# Nanobody variants against a DUF2249 domain-containing protein

The target was a DUF2249 domain-containing protein from Betaproteobacteria.

Target sequence: MADTPVPRIIDARELAPPEPMELTLEALDTLPRGEELQLWLLREPFPLYNILKNNGFAHRVEYCDDGRFIVHIRHAGA

Starting nanobody, numbered sequentially along the chain: ELQLVESGGGLVQAGGSLTVSCAASGRTLSTYGSAWSRQAPGKERELVAGILRNGYTYYADTVKGRFTISRDNAKNTLYLQMNSLKPEDTAMYYCAALKDELYNFGEEDAYWGQGTQVTVSG

Predicted complex (target, then binder):
């Protein structure tokens, strides 16, 4: 019985637009409640935070010493 | 070439309402994420509202519940309905078509219009 969720990771640090957002939205469409998506970026994606909040997702941002911005995304209330 | 022209700005009393529009030409606006940003004198440009290609919306906390972004694909036009306006909403309002929907605050990240002034008195 698999009882530990494995976070999905999108490493978008070297992806060109529109691919990072398209991959993120596709992943969110299939993200189970209680599971987490990680989006890895080299710039802080300020618009995304409000987009997530307004559309039923919660997030937190991890600011890494190696320059990554990791947005951890899950369904709100999960 | 994508061109964006804002209109509908003006002087309005506090508590009033105003709709600003952004007409796009040269390319179909719906193939981009779209946004409104604003800049008051001496301040940095700030993101106000956005609408992604898939219809997801976002709003800055300072305008949520008062402003509504919408897009009319048949008219190739982006709208911002502003209600319950406050003097702190006074700014030049800019329409943007997002080259990258994750980032819309740098000039190299979006196509920008010239802006329309909204002034809220009282």

All structures and outcomes here were computed predictions, and none was checked by experiment.

## CDR2 and CDR3 side chains

Leu52Tyr, in the binder's CDR2, was predicted to be harmful relative to the parent, meaning the best design so far. Leu52 had rested against the target's Met21, Leu25 and Ile51, a hydrophobic patch formed by helical residues. With tyrosine there, the complex could not be modelled reliably. A larger ring ending in a hydroxyl may have fitted this patch poorly, and the starting design remained the parent.

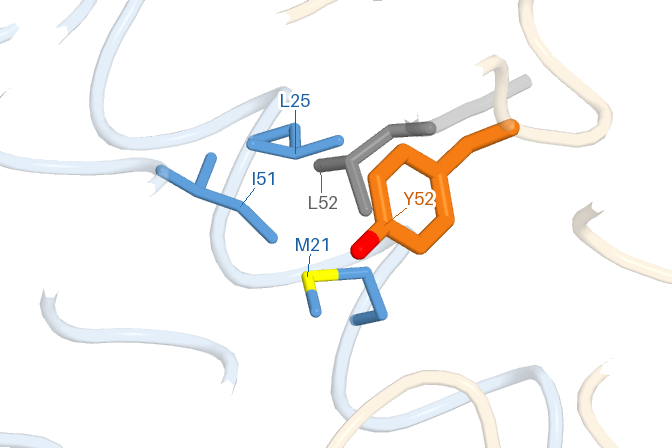
Leu52Tyr beside target Met21, Leu25 and Ile51, with the old side chain in gray, the new one in orange and target residues in blue. In every panel, a dashed line is a polar contact in that particular model; the text counts only contacts that most of the models share.

In CDR3, Asp109Glu was predicted to be harmless. Asp109 had formed a salt bridge with target Arg43, whereas the longer glutamate found no lasting partner. Binder Tyr56 gained a hydrogen bond to target Asp29, while binder Tyr59 and Asn104 lost touch with target Asn50 and Pro47, respectively. Keeping a negative charge near the arginine may have been enough. With no advantage, the swap was not kept.

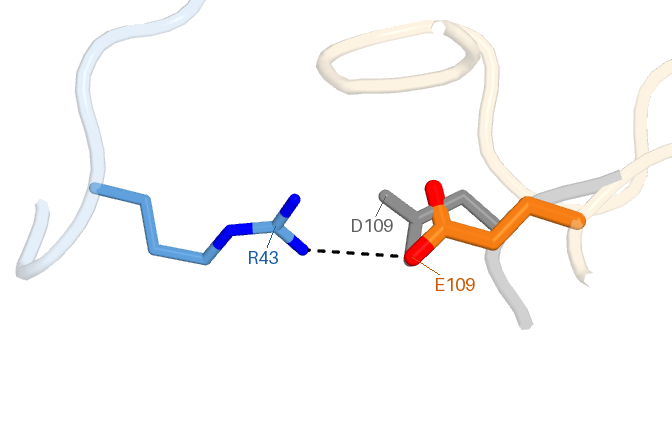
Asp109Glu shown with target Arg43.

The CDR2 swap Thr57Ser also came out as harmless. Both residues hydrogen-bonded to target Asn55 through their backbone, which probably explains why threonine's methyl group was dispensable. Binder Leu52 slipped away from target Met21 at no evident cost. The parent kept its threonine.

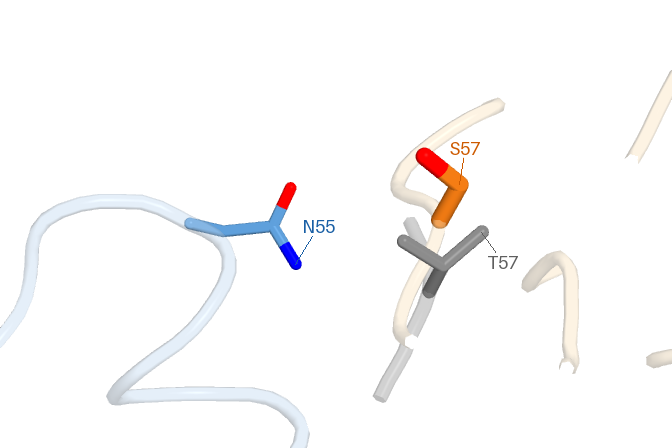
Thr57Ser next to target Asn55.

The prediction for Leu102Trp, in CDR3, was harmful. The leucine had nestled among the target's Pro20, Met21, Leu41, Pro45 and Leu48, and the variant had no dependable bound arrangement. Tryptophan is hydrophobic too, so the likely problem was its size and rigid shape in a pocket that suited leucine. Leu102 stayed.

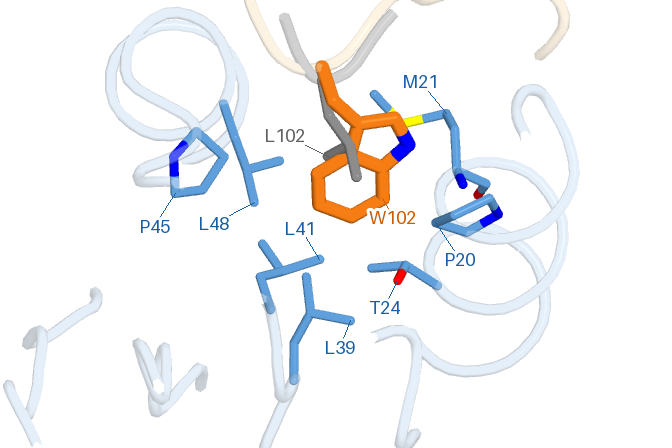
Leu102Trp among target Pro20, Met21, Leu41, Pro45 and Leu48.

Asp100Met, in the same loop, was predicted to be harmful and was dropped. Asp100 had lain against Pro17 in a target loop, but with methionine the binder's placement became uncertain. That contact did not explain the result, since methionine can also lie against a proline ring.

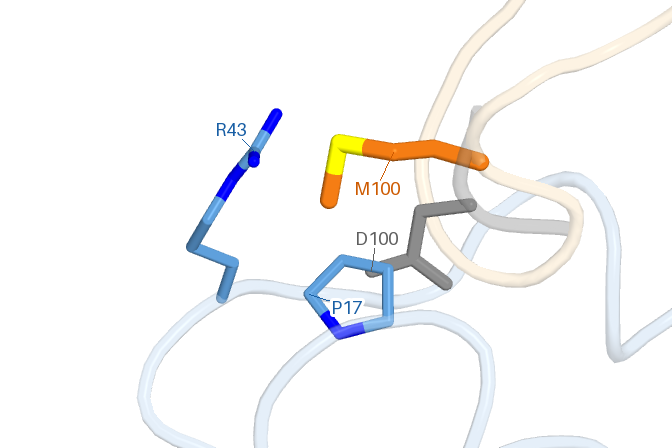
Asp100Met with target Pro17 and Arg43.

Shortening the neighbouring side chain with Glu101Asp was harmless in the prediction. Glu101 had touched target Met21; Asp101 touched target Pro17 instead, and binder Asp100 made the opposite switch. Binder Tyr56 and Tyr103 picked up target Phe57 and Leu41, respectively, while binder Leu52 left Met21 and binder Asn104 left target Pro47. These changes seemed to balance out, and the parent was unchanged.

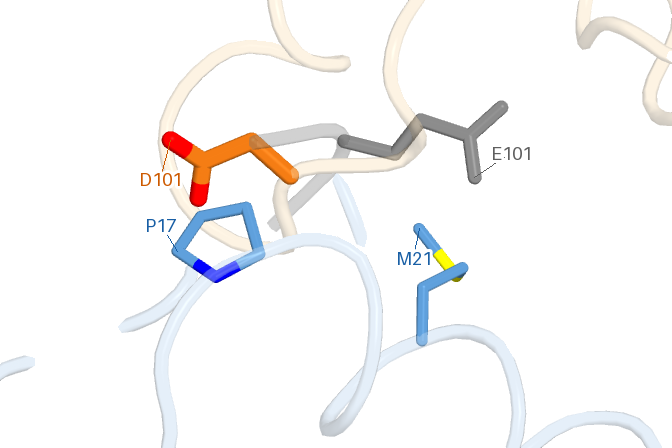
Glu101Asp near target Pro17 and Met21.

## Facing the target's Leu25 and Pro47

Tyr56Ile, in CDR2, was predicted to be helpful. The tyrosine had spread across target Leu25, Ile51 and Asn55, while isoleucine met only Leu25. Target Asn54 now hydrogen-bonded to the backbone of binder Tyr59 in place of binder Lys64, and the binder's framework Leu47 reached target Asn50. A compact aliphatic side chain suits a leucine partner, and it may have let the neighbouring residues settle better against the target helix. This variant became the parent.

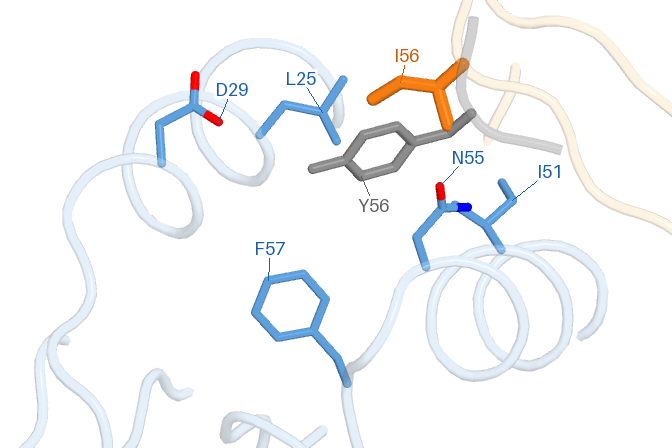
Tyr56Ile facing target Leu25, Asp29, Ile51, Asn55 and Phe57.

Adding Asn104Ile in CDR3 was also predicted to be helpful. Old and new side chains both sat against target Pro47, but a hydrocarbon can cover a proline ring without taking a polar amide out of water, which plausibly accounted for the gain. Binder Tyr58 also gained contact with Pro47 and left target Asn54, and binder Leu47 lost target Asn50. The new parent carried Tyr56Ile+Asn104Ile.

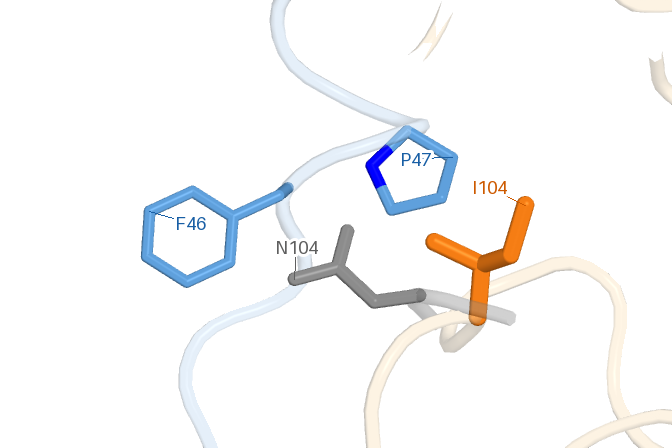
Asn104Ile beside target Phe46 and Pro47.

## Aromatic and charged residues across the interface

Tyr58Arg, in CDR2, was predicted to be very harmful. Tyr58 had lain along a target helix, covering Pro47, Asn50 and Ile51, and no trustworthy complex emerged with arginine. A flexible, charged side chain was probably a poor substitute for a flat ring on this largely nonpolar surface. The swap was discarded.

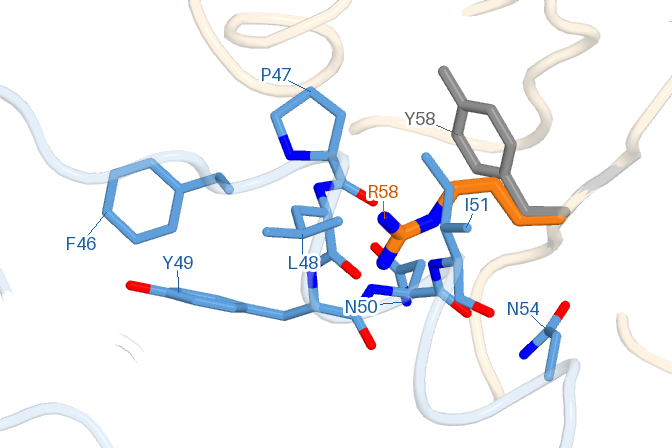
Tyr58Arg laid onto the parent's pose, with target residues including Pro47, Asn50, Ile51 and Asn54.

Another CDR2 swap, Arg53Phe, came out as strongly harmful and was set aside. In the parent, Arg53 had leaned on target Pro18; phenylalanine lay against target Glu22 instead. Binder Leu52 lost target Met21, although binder Leu47 and Leu102 gained target Asn50 and Pro20, respectively. The swap put a nonpolar ring beside an acid and removed a positive charge. That charge may have mattered even though the starting design's salt bridge to Glu22 was absent from this parent.

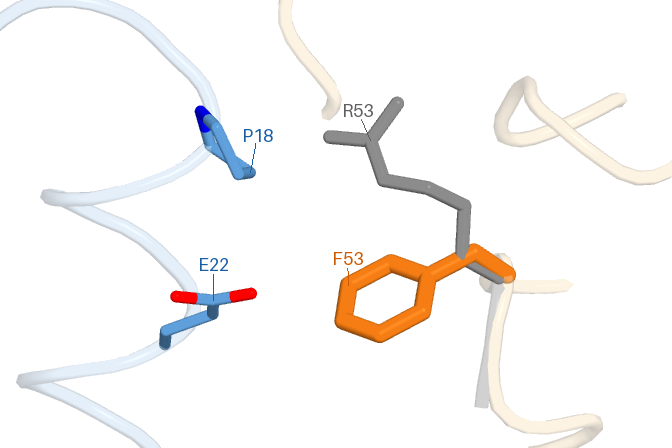
Arg53Phe with target Pro18 and Glu22.

Back at position 58, the prediction for Tyr58Leu was very harmful. The tyrosine's fit over target Pro47, Asn50 and Ile51 gave way to an uncertain binding mode. Because leucine is nonpolar, this suggested that hydrophobicity alone was insufficient, and that tyrosine's reach, flat face or hydroxyl was needed. The parent stood.

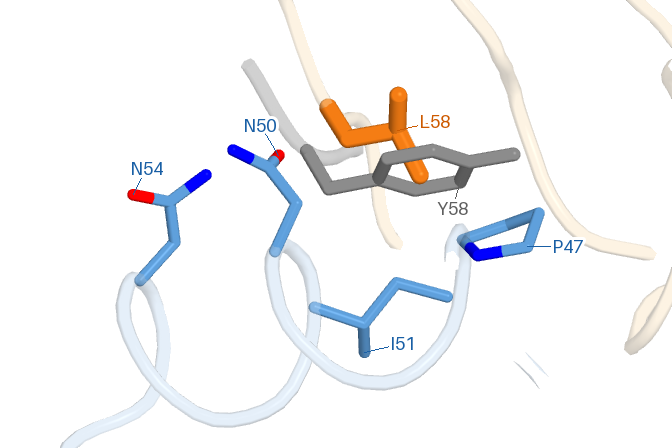
Tyr58Leu against target Pro47, Asn50, Ile51 and Asn54.

Removing a CDR3 side chain with Tyr103Gly was predicted to be severely harmful. Tyr103 had covered the target loop at Arg43, Glu44 and Pro45, and without it the binder could not be placed with confidence. Glycine offers almost no surface in return, and its flexibility may also have loosened the binder's adjacent Leu102 and Ile104. The tyrosine was retained.

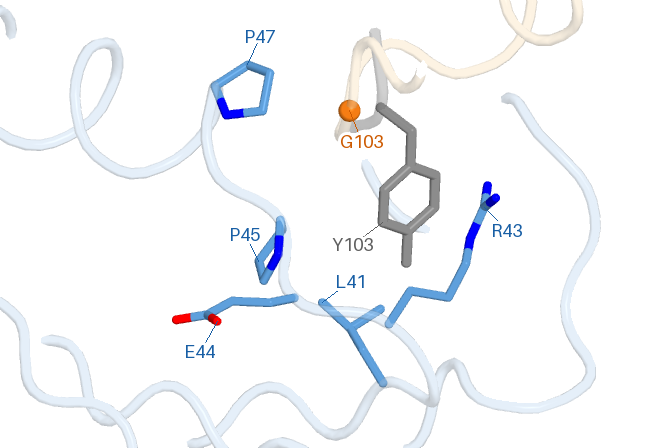
Tyr103Gly by target Leu41, Arg43, Glu44, Pro45 and Pro47.

Tyr58Glu was likewise predicted to be very harmful. No reliable structure showed what replaced the ring's contacts with target Pro47, Asn50 and Ile51. None of those residues offers a positive charge, so a carboxylate there would probably have shed water with little compensation. This variant went no further.

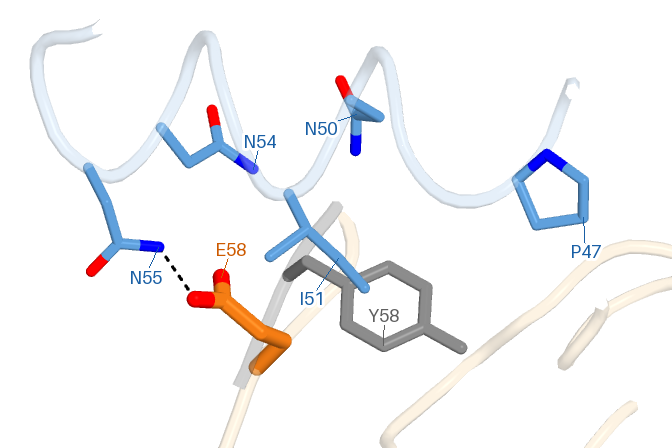
Tyr58Glu with target Pro47, Asn50, Ile51, Asn54 and Asn55.

In CDR3, Asp109Gln was predicted to be harmful. Glutamine still touched target Arg43 and hydrogen-bonded to it, but a neutral amide could not reproduce the aspartate's salt bridge. Glutamate had been tolerated here in an earlier parent without any steady contact, so the negative charge seemed to count for more than touching the arginine. Asp109 stayed.

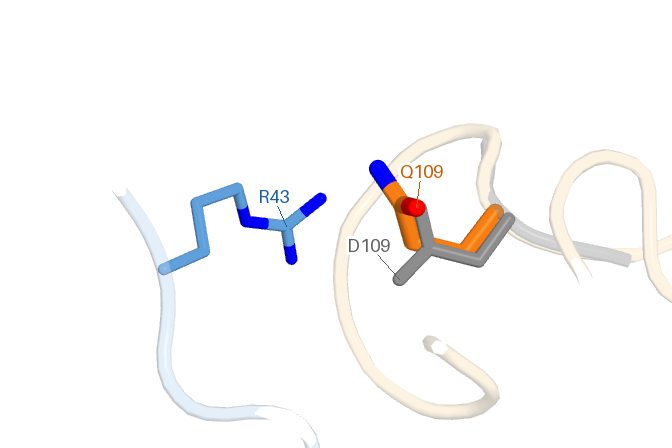
Asp109Gln next to target Arg43.

The variant carrying Tyr58Asn came out as highly harmful and was not kept. Its bound position was unresolved, and the short amide probably could not span target Pro47, Asn50 and Ile51 as the ring had. Basic, aliphatic, acidic and neutral polar replacements had all fared badly, pointing to a need for tyrosine's particular shape and chemistry.

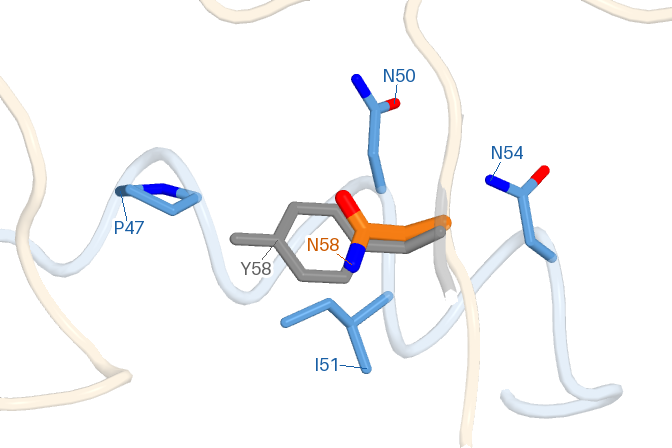
Tyr58Asn beside target Pro47, Asn50, Ile51 and Asn54.

## CDR3 near the target's Phe46 and Pro17

Phe105Glu was predicted to be very helpful. Phe105 had made no consistent contact with the target, whereas glutamate lay against target Phe46. In CDR2, binder Arg53 also regained its salt bridge with target Glu22. Glutamate's methylene groups can rest on an aromatic ring while its charged end stays in water, so the swap may have traded an idle hydrophobic group for a useful contact. The local effect could not be separated from that of the restored salt bridge. This variant became the parent.

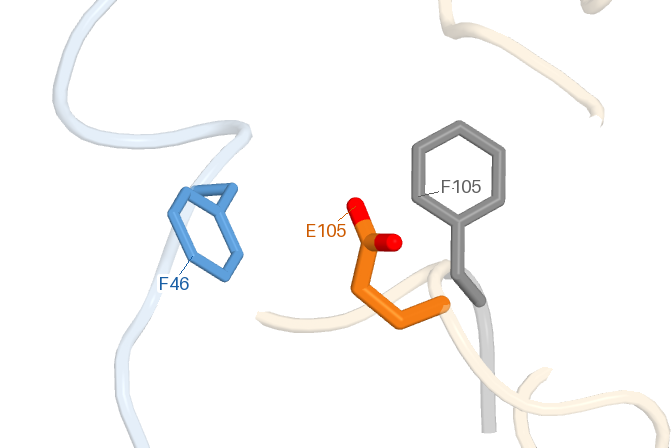
Phe105Glu shown with target Phe46.

For Asp100Leu, the prediction was strongly harmful. Leucine reached target Leu15 in place of Pro17. Binder Glu101 came up against target Glu19, gaining a backbone hydrogen bond but bringing like charges together, while binder Arg53 lost target Pro18 and binder Leu102 lost target Leu41. Taken with the methionine result, this suggested that the small, polar aspartate helped hold CDR3 in a favorable position that hydrophobic replacements disturbed. The swap was dropped.

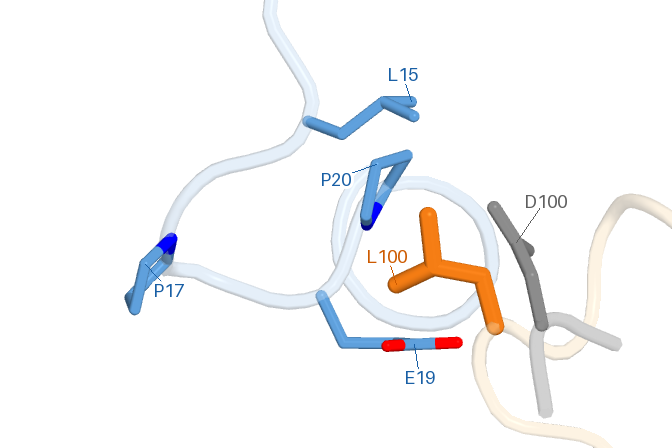
Asp100Leu among target Leu15, Pro17, Glu19 and Pro20.

## The whole interface

The best design overall was Tyr56Ile+Asn104Ile+Phe105Glu. It was predicted to be far better than the start, and its interface was modelled with confidence.

Final sequence: ELQLVESGGGLVQAGGSLTVSCAASGRTLSTYGSAWSRQAPGKERELVAGILRNGITYYADTVKGRFTISRDNAKNTLYLQMNSLKPEDTAMYYCAALKDELYIEGEEDAYWGQGTQVTVSG

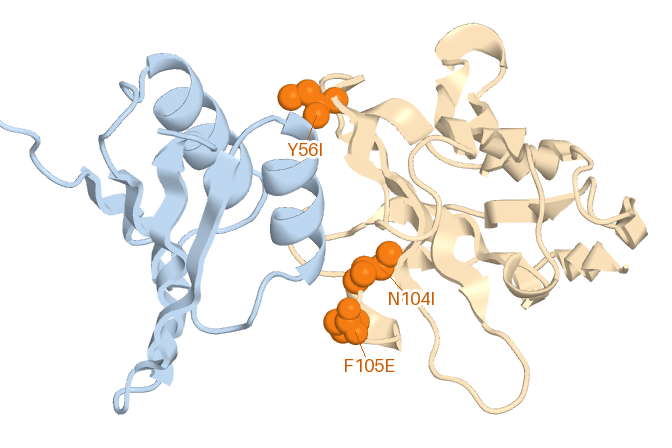
The final complex, with the target in pale blue, the binder in pale orange and the side chains that differ from the start as orange spheres.

The predictions favored a closely fitted nonpolar core. On the binder, this meant tyrosine at 58 over target Pro47, Asn50 and Ile51, and tyrosine at 103 along the target loop from Arg43 to Pro45. It also meant medium-sized aliphatic side chains: Leu52 and Leu102 around target Met21, Ile56 against target Leu25, and Ile104 against target Pro47.

Around that core, they favored charged binder residues: arginine at 53 opposite target Glu22, an acid at 109 near target Arg43, glutamate at 105 beside target Phe46, and aspartate at 100 by target Pro17. Conservative swaps at 57, 101 and 109 were tolerated. The predictions argued against bulky rings at 52 and 102, hydrophobic side chains at 100, loss of charge at 53 or 109, and giving up the tyrosine at either 58 or 103.